Substitutions in a nanobody directed at an HTH domain-containing protein

Target, an HTH domain-containing protein from Paracoccus: MPYEPNGPGWKRGATSADAAAKIAPRAETLRQMALDALRAAGEPMTADEIAARLRMDRLSIRPRISELKSAGRVVDSGQRGKTQAGKNAVRWRIAGAGGANHG

Starting nanobody: QVQLVESGGGLVQPGGSLRLSCAASGFTFSDYLSSWVRQAPGEGFEWVSSINRYGDTFDGDSAKGRFTTSRDDAKNTLYLQMSNLQPEDTGVYYCATMDDTPSGPDLDSWGQGTQVTVSS

Backbone model:
């Protein structure tokens, strides 16, 4: 991984954390993939629905959704879905006017 | 020893095309999530696209409709076919691989990058 101690981090939307610098490419890639899945679906999804769409481990995706929520990049859509285990969960949508759903 | 070597960069005019390659040794691409990431001068890294171990591709906003990511498992090589290139696509392009499991070790491998320059 190219490392620049005083250089810029990730473009657009990256969460900054020194402890996560070595993890940032993985976590940031997964966050961007999750946002892409929401854009491609054109509808809100739970974290587990996003993971299923990506065909990735739900335990890899759930923390990324929490990080995106904390950063204000996704918000509760008001819709509900189910976790893999069948429990109620928030369906997330991309935040802001530029992130409005199409459906 | 894990190694990623990008190639195929160069100077092109706006609207042009390039195909980037990333040859891997020391591991098998189809066991991992693989990504193209780019960095323009003075800017942060930008996710371009990814391909998971099943071959599904995921494109960032900059890639949609213009770039195609693929993997040749027989050659253990990742590709980025770029078309309709514009000056804002100028930068160093890196391929990277990572484990997609929460408990596995991160295979945090990046190549040295290949320069793409788009100028009129």
């Amino acid at each position: 991984m190219p490392y620049e101690p005083n250089g810029p981090g990730w473009k657009r939307g990256a969460t900054s954390a020194d402890a996560a610098a070595k993890i940032a490419p993985r976590a940031e890639t997964l966050r961007q993939m999750a946002l892409d899945a929401l854009r491609a679906a054109g509808e809100p999804m739970t974290a587990d629905e996003i993971a299923a769409r990506l065909r990735m481990d739900r335990l890899s995706i759930r923390p990324r959704i929490s990080e995106l929520k904390s950063a204000g990049r996704v918000v509760d859509s008001g819709q509900r879905g189910k976790t893999q285990a069948g429990k109620n969960a928030v369906r997330w949508r991309i935040a802001g006017a530029g992130g409005a759903n199409h459906g | 020893q894990v190694q990623l070597v990008e190639s195929g960069g160069g100077l092109v005019q706006p609207g042009g095309s390039l195909r980037l390659s990333c040859a891997a040794s020391g591991f098998t691409f189809s066991d991992y999530l693989s990504s193209w990431v780019r960095q323009a001068p003075g800017e942060g890294f930008e996710w371009v696209s990814s391909i998971n171990r099943y071959g599904d591709t995921f494109d960032g906003d900059s890639a949609k409709g213009r770039f195609t990511t693929s993997r040749d498992d027989a050659k253990n090589t990742l590709y980025l076919q770029m078309s309709n290139l514009q000056p804002e696509d100028t930068g160093v392009y890196y391929c990277a691989t990572m484990d997609d499991t929460p408990s596995g070790p991160d295979l945090d491998s990046w190549g040295q990058g290949t320069q793409v320059t788009v100028s009129s």

The site lay on a helical face of the target, including Pro25, Arg26, Thr29, Met33 and Asp36, and extended to Trp10 and the stretch from Leu54 to Ser60. Numbering runs sequentially along each chain, without an antibody scheme. All structures and binding effects here are model predictions, and experiments might show otherwise. Each design was compared with the parent, the best sequence up to that point.

The first design was Asp99Ala in CDR3, where the aspartate's backbone hydrogen-bonded to target Arg26. It was strongly disfavored by the calculation. No reliable binding arrangement emerged, so the cause could not be traced, and the starting sequence remained the parent.

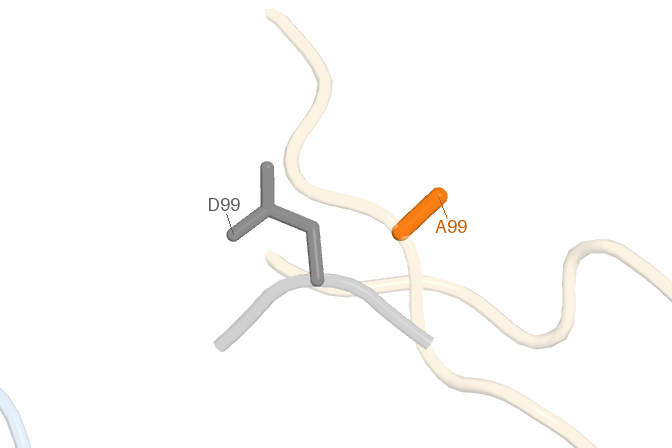
Asp99Ala laid onto the parent's pose, with the old side chain gray and the new one orange; target residues, blue in these close-ups, are too distant to appear. These views use one predicted model apiece and draw its polar contacts as dashes; some don't hold up in repeat predictions, and the text doesn't count them.

Ser35Asp/Asp59His changed a CDR1 serine that grazed target Thr29 and a CDR2 aspartate that grazed target Asp36. The pair was predicted to bind much more weakly and was dropped. The model could not place it with confidence. A charge at the probably enclosed position 35 may have been costly, but neither substitution was tested alone.

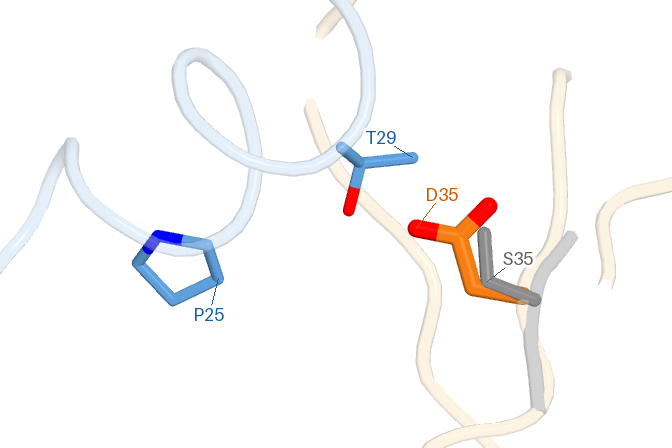
Ser35Asp laid onto the parent's pose, with target Pro25 and Thr29.

Met98Phe replaced a CDR3 methionine resting against target Pro25, Arg26 and Thr29. This was predicted to boost binding and became the parent. The phenylalanine kept the same neighbors, and its broad, rigid ring probably covered that patch of helix better than a flexible methionine.

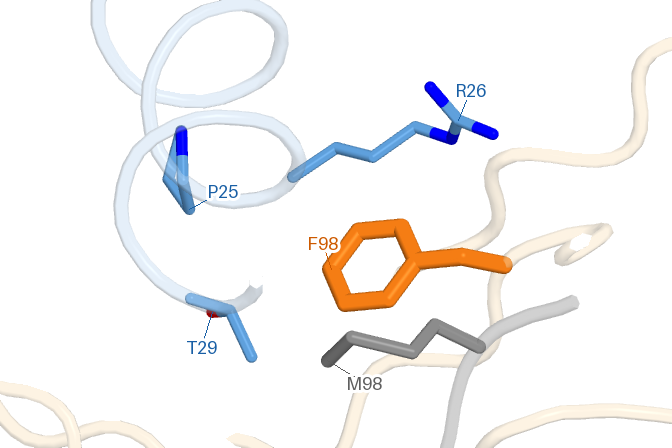
Met98Phe with target Pro25, Arg26 and Thr29.

Thr101Pro altered a CDR3 residue that only brushed target Arg26, Asp57 and Ser60 in this parent. The design was expected to be a stronger binder and was carried forward. The nanobody settled differently, with the proline against target Asp57. Binder Asp100 now lay against Asp57 too, hydrogen-bonded to its backbone, and exchanged a backbone hydrogen bond to target Ser60 for a side-chain one. Proline may have stiffened the loop in a shape that presented Asp100 well.

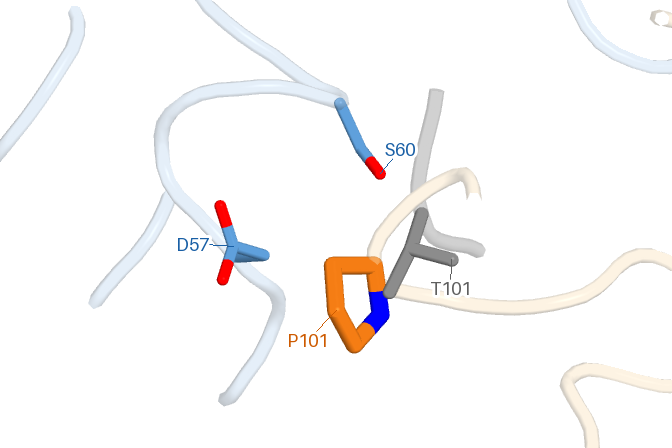
Thr101Pro with target Asp57 and Ser60.

Pro101Arg/Pro102His removed both adjacent prolines, the first lying against target Asp57 and the second against target Leu59 and Ser60. The calculation disfavored it, and the parent stood. Both new residues merely grazed Asp57, and the arginine formed no salt bridge there. Binder Asp100 lost its hold on Asp57 and Ser60, suggesting that loop shape mattered more than an available opposite charge.

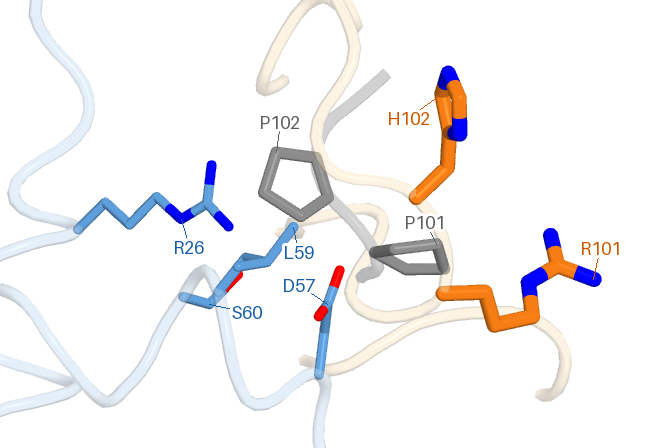
Pro101Arg/Pro102His with target Arg26, Asp57, Leu59 and Ser60.

Asp100Tyr replaced the aspartate itself, which contacted target Met56 and Asp57 and hydrogen-bonded to the Asp57 backbone and to Ser60. Binding was predicted to diminish, so it was not kept. The tyrosine only skimmed those last two residues, the nanobody moved, and binder Pro102 left target Leu59 and Ser60. A bulky ring apparently could not stand in for a short hydrogen-bond acceptor.

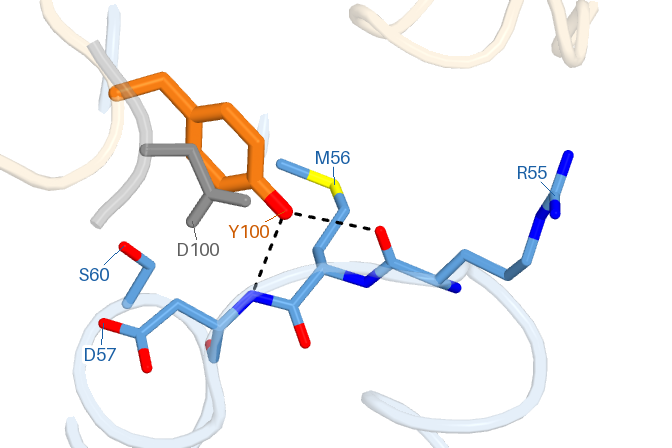
Asp100Tyr with target Arg55, Met56, Asp57 and Ser60.

In CDR2, Phe58Trp enlarged a ring that sat against target Met33 and Leu54. This design was predicted to bind more weakly and was set aside. The tryptophan kept both contacts and reached target Arg53, but the binding position changed and binder Pro102 again lost target Leu59 and Ser60. Extra bulk here seemed to come at the expense of the CDR3 fit.

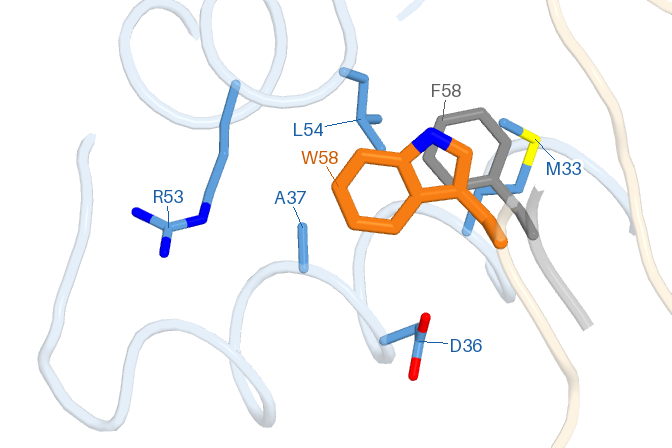
Phe58Trp with target Met33, Asp36, Ala37, Arg53 and Leu54.

Asp108Val changed a CDR3 residue that lay along target Ala24, Pro25 and Arg26, forming both a salt bridge with Arg26 and a hydrogen bond to its backbone. The variant was expected to be a far weaker binder and was discarded. It gave no dependable model of the complex. Valine's side chain can make neither polar interaction, so the carboxylate was probably an important anchor.

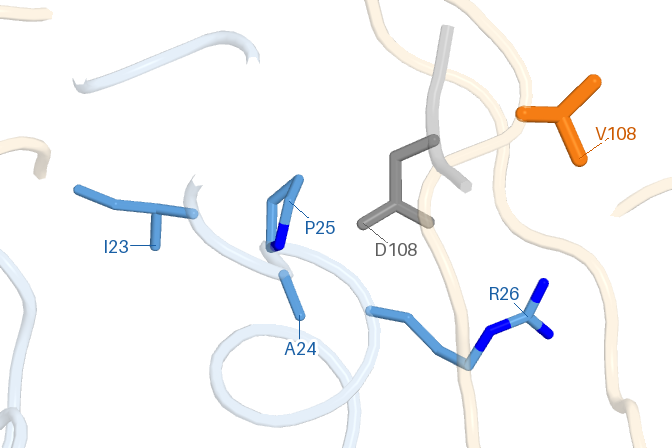
Asp108Val laid onto the parent's pose, with target Ile23, Ala24, Pro25 and Arg26.

Tyr54Glu put an acid in place of a CDR2 tyrosine that leaned on target Arg55. It was disfavored by the calculation, leaving the parent unchanged. The glutamate retained the contact and even added a salt bridge. Binder Asp56 already paired with Arg55, so a second acid may have offered too little to repay the loss of nonpolar cover.

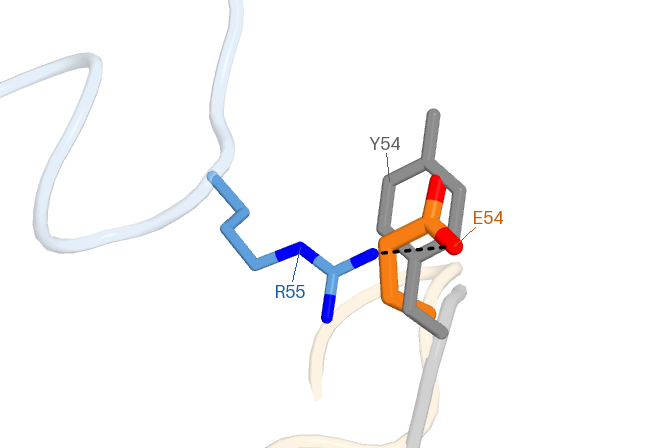
Tyr54Glu with target Arg55, the parent laid onto the new pose.

Asp99Ala/Leu107Ala combined two CDR3 substitutions. In this parent, Asp99 had a salt bridge as well as its backbone hydrogen bond to target Arg26, while Leu107 had no lasting contact with the target. The pair was predicted to bind more tightly and became the parent. The nanobody repositioned, Ala99 kept the backbone bond without the salt bridge, and Ala107 stayed clear of the target. The contacts did not explain the gain. Asp99Ala alone had fared very poorly in the starting sequence, so the difference could have come from Leu107Ala, from the Phe98 and Pro101 acquired since, or from their combination.

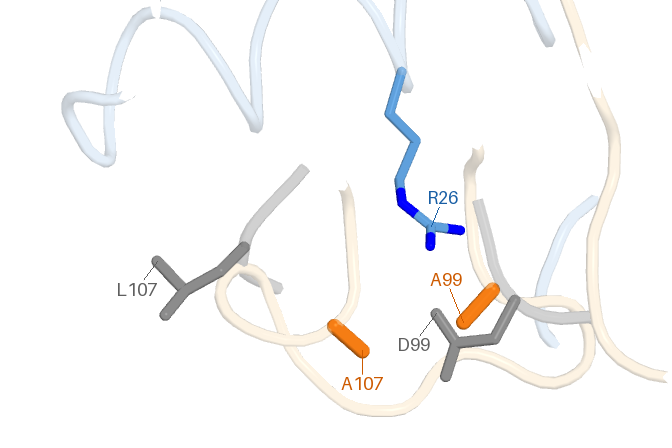
Asp99Ala/Leu107Ala with target Arg26.

Phe29Ile/Tyr54Leu changed a CDR1 residue that did not engage the target, along with the tyrosine against target Arg55. The calculation favored this design, and both substitutions were carried forward. Ile29 remained off the interface, while Leu54 took over the contact with Arg55. Leucine plausibly suited the hydrocarbon stem of the arginine, although an indirect effect of Ile29 could not be excluded.

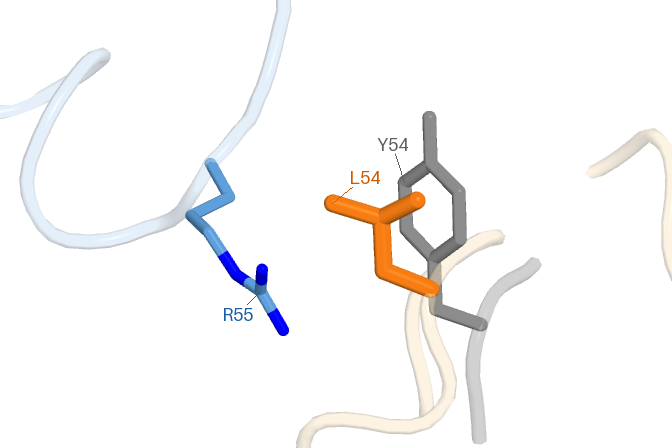
Tyr54Leu with target Arg55.

Ser35Asn/Pro102Thr replaced the serine at the edge of target Thr29 and the proline against target Leu59 and Ser60. It was predicted to diminish binding sharply and was not retained. In the rearranged complex, Asn35 brushed target Met33 and Thr102 had no persistent partner. Binder Phe98 traded target Pro25 for Leu30. Binder Asp100 lost target Met56 and its hydrogen bond to Ser60, and sat near the like charge of target Asp57. Losing the proline may have loosened the loop, though the asparagine could also have contributed.

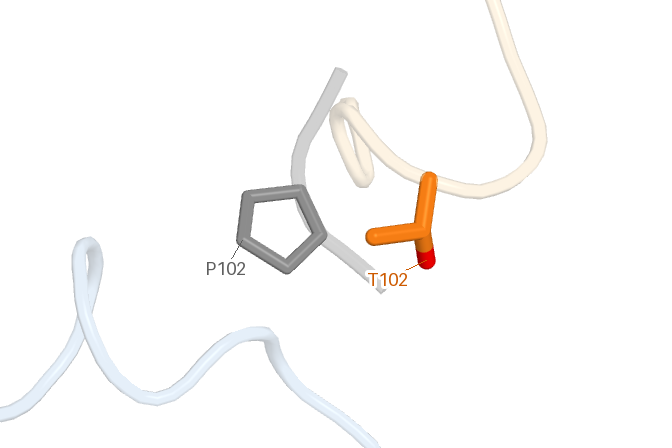
Pro102Thr, the parent laid onto the new pose, with no target residue near enough to draw.

Pro105Gln altered another CDR3 proline, one with no regular target contact. Predicted binding was essentially unchanged, and the parent was kept. The glutamine also stayed off the target, consistent with a position that contributed little to the interface.

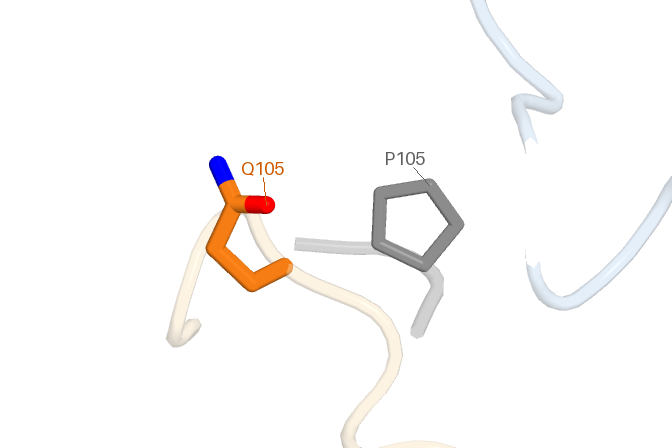
Pro105Gln, the parent laid onto the new pose, with no target residue in range.

Ser50Asn/Asp56Lys changed two CDR2 residues, a serine against target Met33 and the aspartate paired with target Arg55. A much weaker binder was expected, and the design was dropped. Asn50 still met Met33, but Lys56 found no stable partner. As the nanobody moved, its Phe98 lost target Pro25 and its Pro102 lost target Leu59. Reversing the charge opposite an arginine was a likely cause, though crowding by Asn50 was also possible.

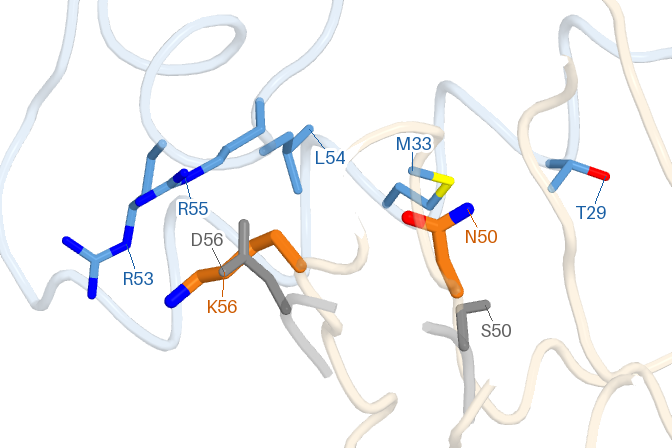
Ser50Asn/Asp56Lys with target Thr29, Met33, Arg53, Leu54 and Arg55.

Ser35Asn/Ala99Gly revisited the serine near target Thr29 and trimmed the alanine whose backbone bonded to target Arg26. The result was predicted to bind more weakly, so the parent stayed. Gly99 preserved the hydrogen bond, and Asn35 lightly touched target Thr29 and Met33. The complex adjusted, bringing binder Tyr94 against target Lys11 and taking binder Phe98 off target Pro25. Both Asn35 designs lost that Pro25 contact, hinting at limited room at position 35, but glycine's flexibility could also have been responsible here.

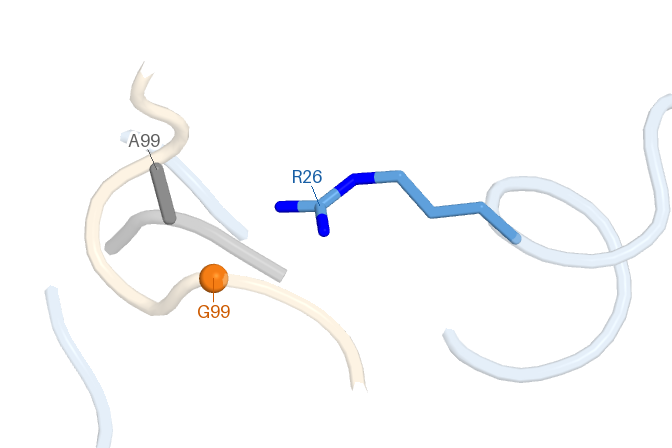
Ala99Gly with target Arg26.

Leu54Asp replaced the leucine lying against target Arg55. The calculation strongly disfavored it, and it was not adopted. The aspartate kept the contact and formed a salt bridge, while binder Trp110 gained a contact with target Lys22. As with glutamate, a new ion pair did not bring a predicted gain. Repulsion from binder Asp56 and the loss of nonpolar surface were plausible reasons.

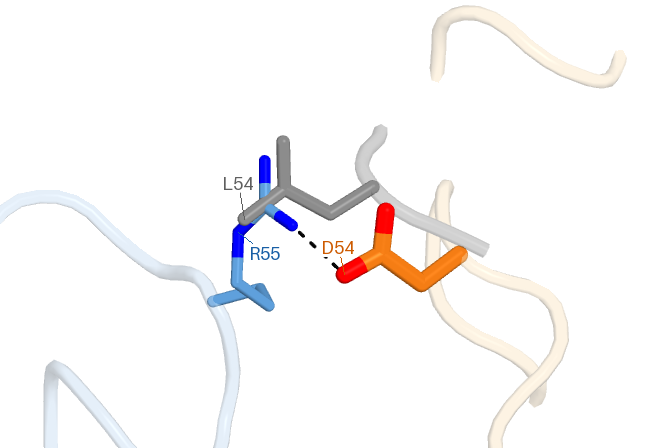
Leu54Asp with target Arg55.

The best design overall carried Phe29Ile/Tyr54Leu/Met98Phe/Asp99Ala/Thr101Pro/Leu107Ala. It was predicted to bind far more tightly than the starting nanobody, with a confidently modelled interface.

Final nanobody: QVQLVESGGGLVQPGGSLRLSCAASGFTISDYLSSWVRQAPGEGFEWVSSINRLGDTFDGDSAKGRFTTSRDDAKNTLYLQMSNLQPEDTGVYYCATFADPPSGPDADSWGQGTQVTVSS

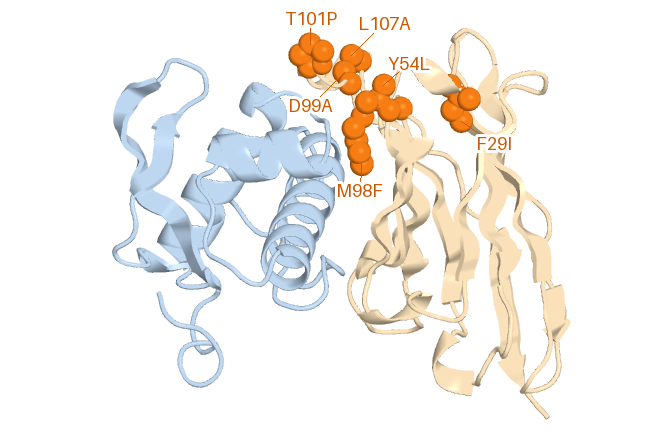
The whole final complex, with the target pale blue, the nanobody pale orange and the side chains that differ from the start shown as orange spheres.

For this target, the predictions favored nonpolar cover over the helical face, held in place by a few specific polar contacts. Binder Phe98 supplied an aromatic ring against target Pro25, Arg26 and Thr29, and binder Phe58 suited target Met33 and Leu54 better than tryptophan did. Binder Leu33, Trp47 and Ser50 also surrounded Met33, while binder Phe45 met target Trp10, Trp110 met target Pro25, and Lys64 paired with target Asp36. Of these supporting positions, only 50 was varied, and never alone.

The predictions also favored an acid at binder 108 for target Arg26 and, less certainly, at binder 56 for target Arg55, with leucine or tyrosine beside it at 54. Binder 99 could bond to Arg26 through its backbone, and alanine was favored there only alongside other changes. Target residues 56 to 60 were best matched by binder Asp100 followed by prolines at 101 and 102. The changes to avoid, by these calculations, were an acid at binder 54, larger rings at 58 or 100, and loss of the carboxylate at 108. On the evidence of paired substitutions, so were a larger residue at 35, a positive charge at 56, and removal of the prolines at 101 and 102.